# Side-chain changes in a nanobody against NusB

The target is transcription antitermination factor NusB.

Target sequence: MPDQQPDPQPDLQLYVPRFNVMDADDVRPFVGAVATAQLVTVGADGTPDATFLPVLWEDDRLVGHLARANPHWRRIVDGSPALAIVTGPDTYVSPSWYAAKAEHGKVVPTWNYSVVHLRGRVAVHDDADWVRGLVTRLTDRHEADRAEPWAVSDAPADYVTKNLRPIVGVELLVESVEAKAKLSQNRSDDDRQGVARGLAADGRDPDGLVQR

Starting nanobody, numbered sequentially rather than by an antibody scheme: QVQLQESGGGLVQAGGSLRLSCTTSGFTGSNYAVSWFRQAPGEEREFVGAIDVVIITTDYADSVEGRFTISRDNAKNTFYLQMNSLKTEDTAVYYCARPEGGFVIKRGSQDNLVWGQGTQVTVSS

Predicted complex (target, then binder):
């Protein structure tokens, strides 16, 4: 009678060891900094569909838009379960970067990465005012730090209206969050410093790739 | 391991107020959400409310909405249930709960939750 009891419930869909739980106060800044997600939905026939898109997380909603020509939005069942995957930087971590290699040699390679899963209910917005509002907020968000920010109002109004027609809005009502930061937190300070130096020597920014 | 501890229960007259606390030990930096439940004698455990500090939402049962408020102490890993305008039907053992591990199953699920031991609230007429 093997397998009478399944292991811990598999409906927790992202495996996050305790060392790798992202701090609650870092989750929204992480999603905002990545600014993109893979939106995964399941159509009426049970087939998953995915689209990579820029996103904003506003209150309990993750919002973005799709090209109208992309058939994905037509397959979305309003109010159905969906998953947005926000993937940060990732890297191979060489065991040669650990101080522990010289100390006792008990080191193995790994991969560092950060990822957030946002789960909830998806809706489509084929509504020009909704889409205009989103495009305006997305533009302002990404122009904010530029010396001369461009605004949607800088373009002729008829041209803006024309360019909104080929896009459709999408919204995820976020019901749960799973967030993982695998950044060598289980290693000593010396090992983490070694990883940071190794990444820098490889031309990589250690920020977001190893816990300092 | 993970332990939740409720405190602040007691005896209070109808119309009064009481504040419950839920403190987590054995975790660092992972309290995304808490749910509050209550159970009167002979009754099934019922949902009272929940807060998620990552999604930034609150949710309350109809029977307590407008009277109960859930909040978080930003300086500590502690969640509160502020109970105002208490009624005799609020008499119950109150529990806080959260998922084991690093995730929150938002609202309604009682599976895979870590529970506190409960604190008695008694509302007298």
């Amino acid at each position: 009678m093997p397998d009478q009891q399944p292991d811990p419930q598999p409906d927790l869909q992202l495996y996050v060891p305790r060392f790798n739980v992202m701090d609650a106060d870092d989750v929204r800044p992480f999603v905002g900094a990545v600014a993109t997600a893979q939106l995964v939905t399941v159509g009426a026939d049970g087939t998953p569909d995915a689209t990579f898109l820029p996103v904003l997380w506003e209150d309990d909603r993750l919002v973005g838009h799709l090209a109208r020509a992309n058939p994905h939005w037509r397959r979305i069942v309003d109010g159905s379960p969906a998953l947005a995957i926000v993937t940060g930087p990732d890297t191979y971590v060489s065991p040669s970067w650990y101080a522990a290699k010289a100390e006792h040699g008990k080191v193995v390679p790994t991969w560092n990465y950060s990822v957030v899963h946002l789960r909830g209910r998806v809706a489509v917005h084929d509504d020009a005012d909704w889409v205009r509002g989103l495009v305006t907020r997305l533009t302002d968000r990404h122009e904010a730090d530029r010396a001369e920010p461009w605004a949607v109002s800088d373009a002729p109004a008829d041209y803006v209206t024309k360019n909104l027609r080929p896009i459709v809005g999408v919204e995820l009502l976020v019901e749960s969050v799973e967030a993982k930061a695998k950044l060598s937190q289980n290693r000593s300070d010396d090992d983490r410093q070694g990883v940071a130096r190794g990444l820098a020597a490889d031309g990589r920014d250690p920020d977001g790739l190893v816990q300092r | 391991q993970v332990q939740l501890q409720e405190s602040g229960g007691g005896l209070v007259q109808a119309g009064g107020s009481l504040r419950l606390s839920c403190t987590t030990s054995g975790f660092t930096g992972s309290n995304y959400a808490v749910s509050w439940f209550r159970q009167a004698p002979g009754e099934e455990r019922e949902f009272v409310g929940a807060i998620d500090v990552v999604i930034i939402t609150t949710d309350y049962a109809d029977s307590v909405e407008g009277r109960f408020t859930i909040s978080r102490d930003n300086a500590k890993n502690t969640f509160y249930l502020q109970m105002n305008s208490l009624k005799t039907e609020d008499t119950a053992v109150y529990y806080c709960a959260r998922p084991e591990g690093g995730f929150v199953i938002k609202r309604g699920s009682q599976d895979n939750l870590v529970w506190g031991q409960g604190t008695q609230v008694t509302v007298s007429s």

All structures and effects on binding described here are computed, not measured.

## 1. Ile56 to Glu

The first candidate changes Ile56 to Glu in the binder's CDR2 loop and ranks better. Isoleucine rests against target Arg28 but cannot complement its positive charge. Glutamate keeps that contact and adds a salt bridge, the likely source of the gain. Glu56 is carried forward.

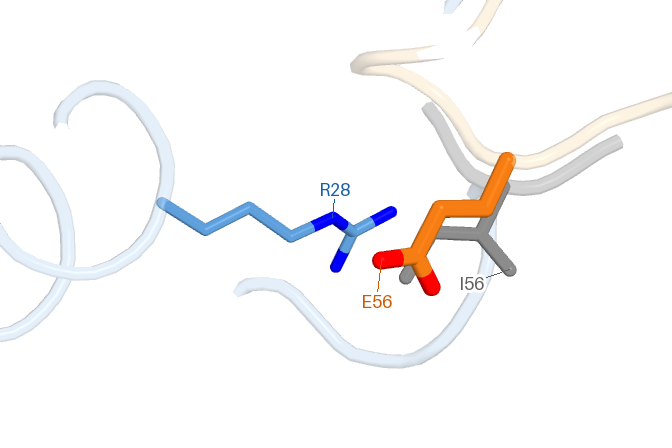
Ile56 to Glu beside target Arg28, with the old side chain gray, the new one orange and the target blue. Dashes in these pictures mark polar contacts in a single prediction; a bond that most other predictions lack is treated as absent in the text.

## 2. Thr57 to Arg and Gly101 to Arg

With binder Thr57 changed to Arg in CDR2 and Gly101 to Arg in CDR3, predicted affinity rises sharply. Position 57 trades contact with target Asp60 for a hydrogen bond to the backbone of target Val174. Position 101, previously without a steady partner, hydrogen-bonds to the backbone of target Val16. The pose shifts, and binder Phe27 meets target Asp23.

Arginine's reach plausibly helps at both sites, but neither change can be credited alone. Both are carried forward.

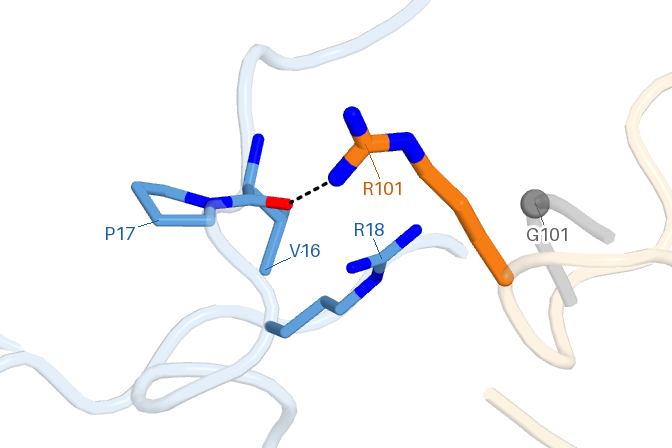
Gly101 to Arg near target Val16, Pro17 and Arg18, with the old binder laid onto the new pose.

## 3. Tyr32 to Val

Changing Tyr32 to Val in the binder's CDR1 ranks far worse than the best design so far. Tyrosine lies against target Val21, Ala24, Val27 and Ala179 and hydrogen-bonds to the backbone of Met22. The candidate has no reliable pose to inspect, but valine is probably too short to cover this nonpolar patch, and its side chain cannot hydrogen-bond. Tyr32 stays.

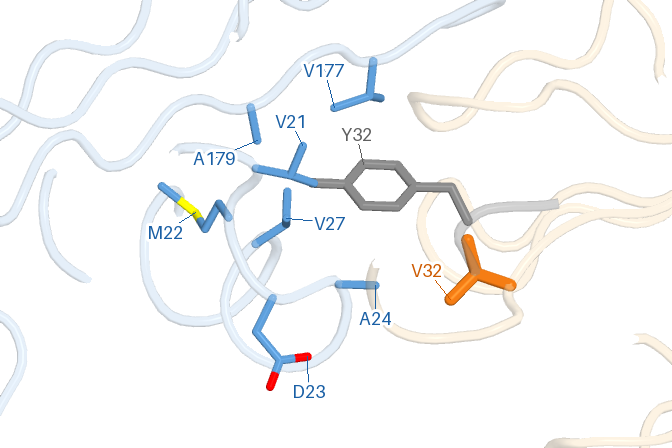
Tyr32 to Val among target Val21, Met22, Ala24, Val27 and Ala179.

## 4. Glu56 to Arg

The modelled interface deteriorates when binder Glu56 changes to Arg. Arginine still touches target Arg28 and also reaches Asp59, but the salt bridge gives way to neighbouring positive charges, which presumably repel. CDR1 suffers too: binder Phe27 and Tyr32 lose target Asp23 and Val21 respectively, and binder Gly29 loses its backbone hydrogen bond with target Ala24. Glu56 is retained.

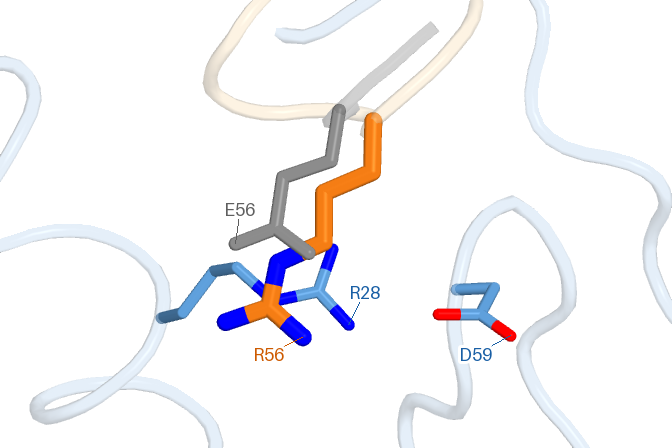
Glu56 to Arg beside target Arg28 and Asp59.

## 5. Tyr32 to Lys

Binder Tyr32 to Lys is predicted to be severely damaging, and the change is dropped. No dependable pose emerges. Lysine is longer than valine, but it lacks tyrosine's flat ring and would bring a charge toward the target's valines and alanines. Length alone appears insufficient here.

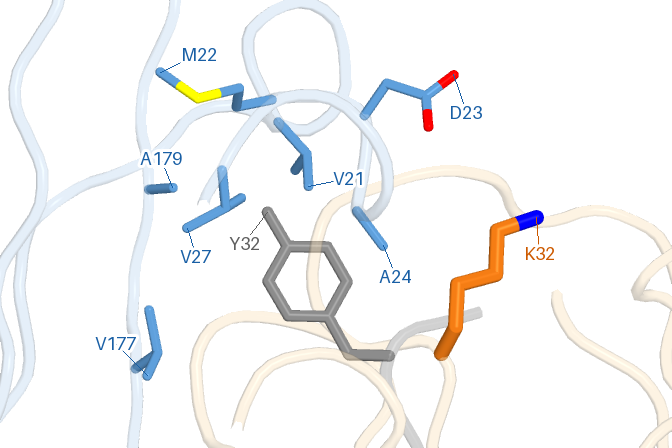
Tyr32 to Lys among target Val21, Met22, Ala24, Val27 and Ala179.

## 6. Tyr32 to Asn and Glu100 to Leu

This candidate combines binder Tyr32 to Asn with Glu100 to Leu in CDR3 and ranks far worse. Its placement on the target is uncertain. Asparagine can hydrogen-bond but offers little nonpolar surface, while leucine cannot reproduce Glu100's salt bridge with target Arg18. Either loss could contribute, and neither change is kept.

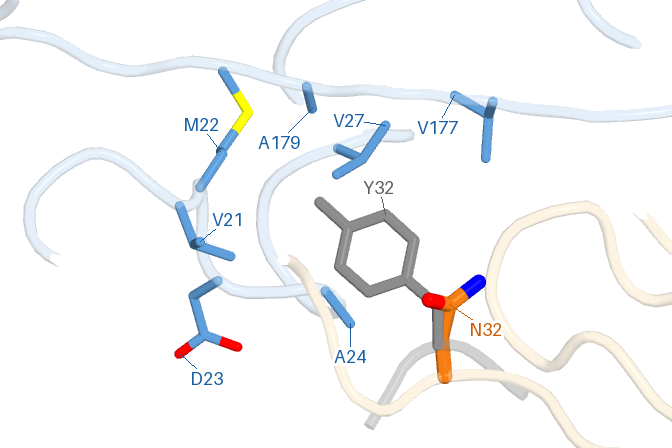
Tyr32 to Asn among target Val21, Met22, Ala24, Val27 and Ala179.

## 7. Tyr32 to Val and Arg107 to Lys

Pairing binder Tyr32 to Val with Arg107 to Lys in CDR3 makes predicted affinity fall steeply. Again there is no trustworthy pose. Arg107 has no steady target partner in the best design so far, and Tyr32 to Val was already very damaging alone, so losing the tyrosine could explain the whole result. Both changes are discarded.

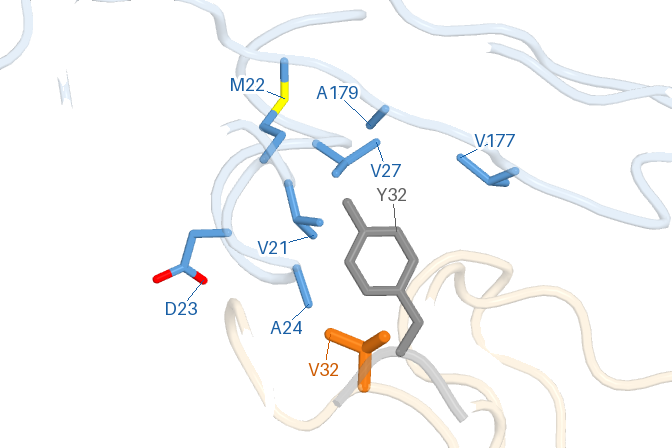
Tyr32 to Val near target Val21, Met22, Ala24, Val27 and Ala179, with the candidate laid onto the earlier pose.

## 8. Val54 to Met and Val104 to Phe

Changing binder Val54 to Met in CDR2 and Val104 to Phe in CDR3 ranks far worse. Val54 nestles against target Ala24, Val27 and Val177, with its backbone hydrogen-bonded to Arg28, whereas Val104 only grazes target Ser176 and Val177. Both replacements are larger and may crowd the interface, but without a reliable pose or separate tests the cause remains open. Both valines stay.

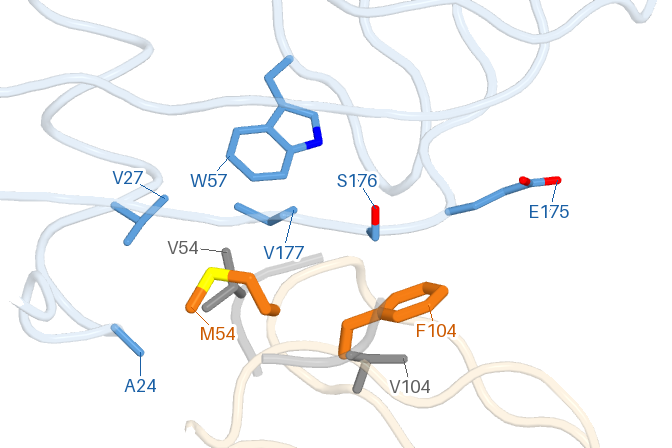
Val54 to Met and Val104 to Phe with target Ala24, Val27, Trp57, Glu175, Ser176 and Val177.

## 9. Asn31 to Ser and Ile55 to Tyr

Together, binder Asn31 to Ser in CDR1 and Ile55 to Tyr in CDR2 are predicted to be highly damaging. Asn31 merely brushes target Ala24. Ile55 sits against target Asp60 and the strand from Val174 through Val177, and its backbone hydrogen-bonds to target Arg28. A bulky ring may not fit there, although the candidate has no convincing pose and the changes cannot be separated. Neither is adopted.

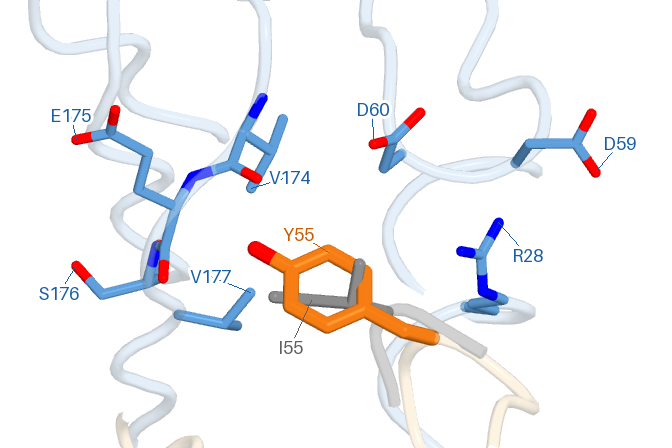
Ile55 to Tyr near target Arg28, Asp59, Asp60 and Val174 through Val177.

## 10. Arg57 to Ser

On changing binder Arg57 to Ser, the modelled interface deteriorates greatly. Serine loses the hydrogen bond to target Val174, probably for lack of reach, and finds no steady replacement.

The pose shifts. Binder Ser30, Tyr32 and Arg101 gain contacts with target Ala179, Val177 and Gln13 respectively. These apparently cannot offset the losses, which extend to binder Phe27's contact with target Asp23, Gly29's hydrogen bond with target Ala24 and framework Arg72's salt bridge with target Asp25. Arg57 seems to help set the whole binder's orientation, and it stays.

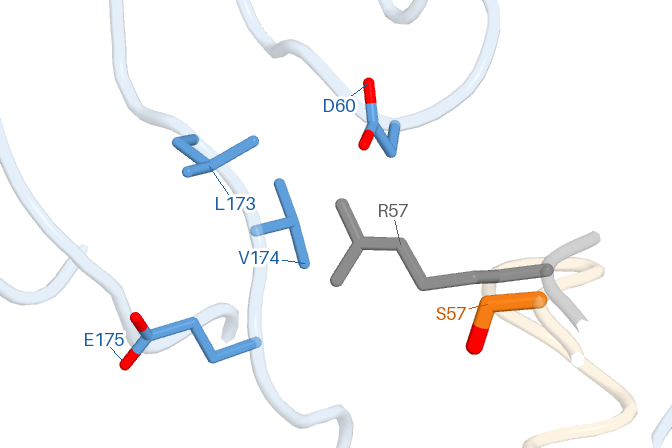
Arg57 to Ser near target Asp60, Leu173, Val174 and Glu175.

## 11. Arg107 to Asn

The candidate carrying binder Arg107 to Asn ranks worse and is set aside. Neither side chain touches the target steadily, so direct contacts do not explain the result. The effect may be indirect: the pose shifts, binder Phe103 exchanges target Val16 for Ser176, and binder Phe27 leaves target Asp23.

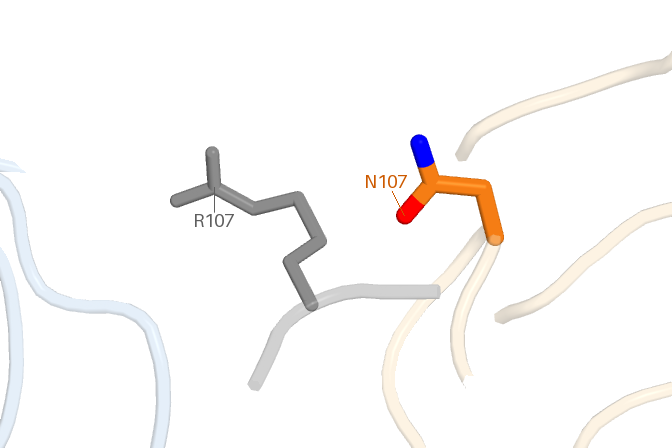
Arg107 to Asn, with the old binder laid onto the new pose and no target residue close enough to draw.

## 12. Ile55 to Ala

Predicted affinity falls sharply with binder Ile55 to Ala, and no reliable pose is found. Alanine could in principle keep the backbone hydrogen bond to target Arg28, but its methyl group offers little surface to the target strand from Val174 through Val177. Lost side-chain packing is the likely cause. Ile55 remains.

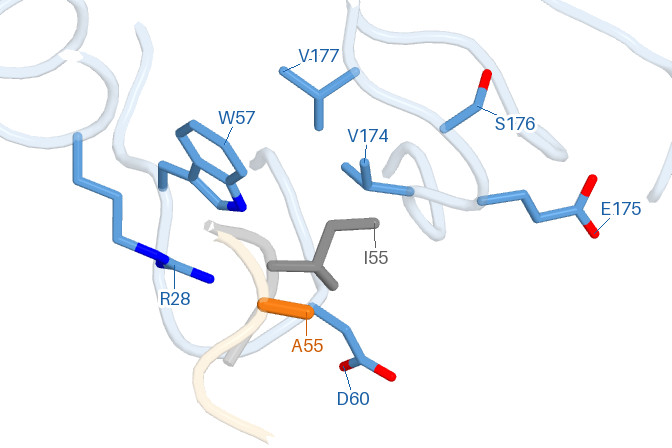
Ile55 to Ala near target Arg28, Trp57, Asp60 and Val174 through Val177.

## 13. Ile55 to Val

Binder Ile55 to Val ranks far worse than the best design so far. Valine keeps the backbone hydrogen bond to target Arg28 and still touches Val174 and Ser176, but loses Asp60, Glu175 and Val177. Elsewhere, binder Glu56 approaches the like-charged target Asp59, and binder Tyr32 loses target Ala179.

Valine is only one carbon smaller. Taken with the alanine and tyrosine candidates, this suggests a site closely matched to isoleucine, which is kept.

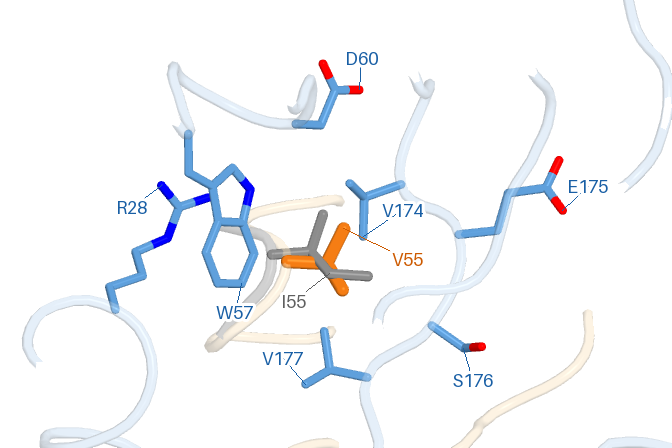
Ile55 to Val near target Arg28, Trp57, Asp60 and Val174 through Val177.

## 14. Arg107 to Lys

On its own, binder Arg107 to Lys is predicted to be tolerated, ranking about the same. Neither residue has a steady target contact. Since asparagine ranked worse, positive charge or length may matter indirectly here. The result also supports attributing the fall in candidate 7 to Tyr32 to Val. With no gain, Arg107 stays.

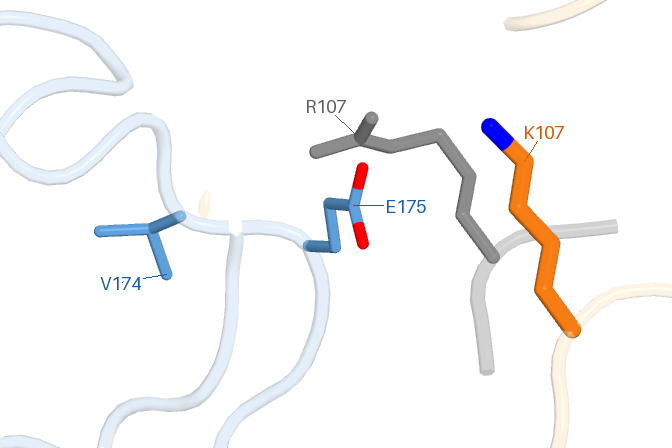
Arg107 to Lys with target Val174 and Glu175.

## 15. Arg101 to Tyr

Changing binder Arg101 to Tyr leaves predicted affinity essentially unchanged. The hydrogen bond to target Val16 disappears, and the tyrosine instead lies against target Gln9, Leu12 and Arg18. Binder Phe103 also gains target Leu12, and binder Asn112 hydrogen-bonds to target Asp11, while binder Phe27 and Tyr32 lose target Asp23 and Ala179 respectively. Gains and losses appear to balance, and Arg101 is retained.

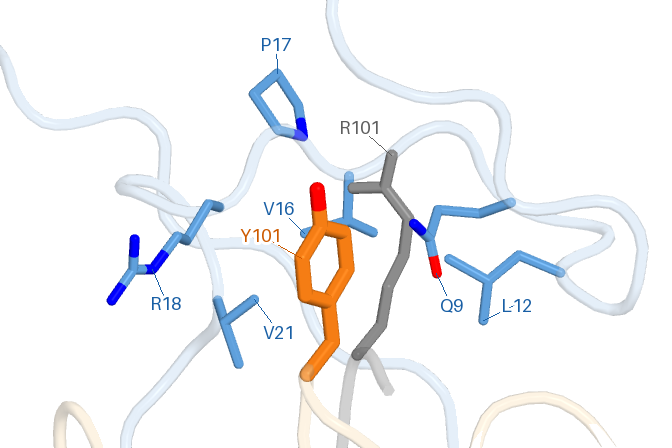
Arg101 to Tyr among target Gln9, Leu12, Val16, Pro17, Arg18 and Val21.

## 16. Gly29 to Phe and Glu56 to Arg

With binder Gly29 to Phe in CDR1 and Glu56 to Arg, the modelled interface deteriorates severely. Phe29 loses glycine's backbone-to-backbone hydrogen bond with target Ala24 and finds no steady partner. Arg56 again puts a positive charge beside target Arg28. Binder Phe27 loses target Asp23, and binder Tyr32 loses target Val21 and Ala179.

The fall is larger than for Glu56 to Arg alone, suggesting an added cost from phenylalanine, perhaps because the loop needs glycine's small size or flexibility. Neither change is kept.

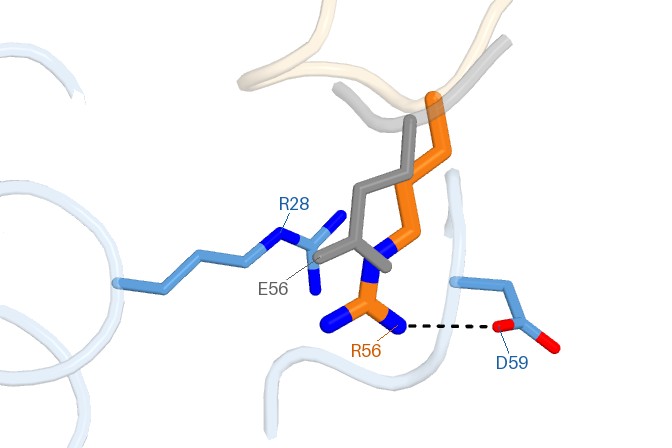
Glu56 to Arg with target Arg28 and Asp59.

## 17. Lys106 to Arg

Lys106 to Arg in the binder's CDR3 ranks worse. Lysine only skims target Asp11, whereas arginine settles against it and forms a salt bridge. The contacts therefore do not explain the outcome, a reminder that an added salt bridge need not improve a design. Lys106 stays.

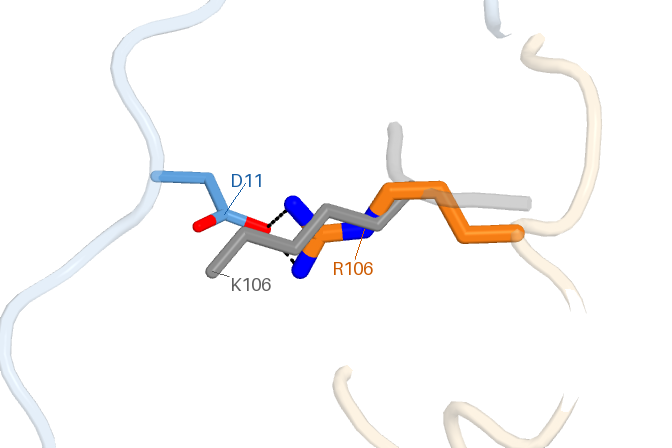
Lys106 to Arg beside target Asp11.

## What the predictions favor

Candidate 2 is the best overall, carrying Ile56 to Glu, Thr57 to Arg and Gly101 to Arg. It ranks far better than the start, and its interface is predicted with moderate confidence.

Final sequence: QVQLQESGGGLVQAGGSLRLSCTTSGFTGSNYAVSWFRQAPGEEREFVGAIDVVIERTDYADSVEGRFTISRDNAKNTFYLQMNSLKTEDTAVYYCARPERGFVIKRGSQDNLVWGQGTQVTVSS

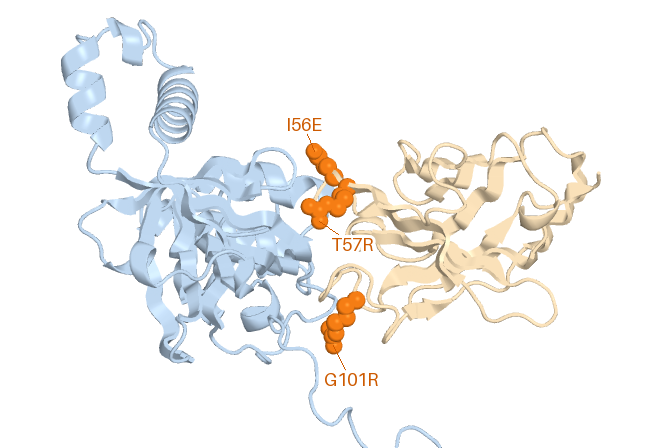
The final complex, with the target pale blue, the binder pale orange and side chains that differ from the start as orange spheres.

The predictions favor a closely fitted, largely nonpolar centre, where binder Tyr32, Val54 and Ile55 cover the target helix around Ala24 and Val27 and the strand from Val174 through Ala179. The evidence is clearest for tyrosine at 32, which combines a ring with a hydrogen bond, and isoleucine at 55. Valine at 54 and glycine at 29 also look worth preserving, though they were only tested in paired changes. Binder Phe103 extends the packing to target Val16, Val21, Glu178 and Ala179 but was never varied.

Around this centre, the predictions favor an acidic side chain at binder position 56, facing target Arg28, and a long hydrogen-bond donor at 57, reaching the backbone of target Val174. Binder position 101 accepts arginine or tyrosine. The model also pairs binder Glu100 with target Arg18, and framework Arg72 and Lys76 with target Asp25, although no candidate isolates these salt bridges.

The changes to avoid, by these predictions, are removing the ring at binder position 32, shortening 55 or 57, and placing a positive charge at 56. Asparagine at 107 and arginine at 106 are also disfavored, and extra bulk at 29, 54, 55 or 104 calls for caution.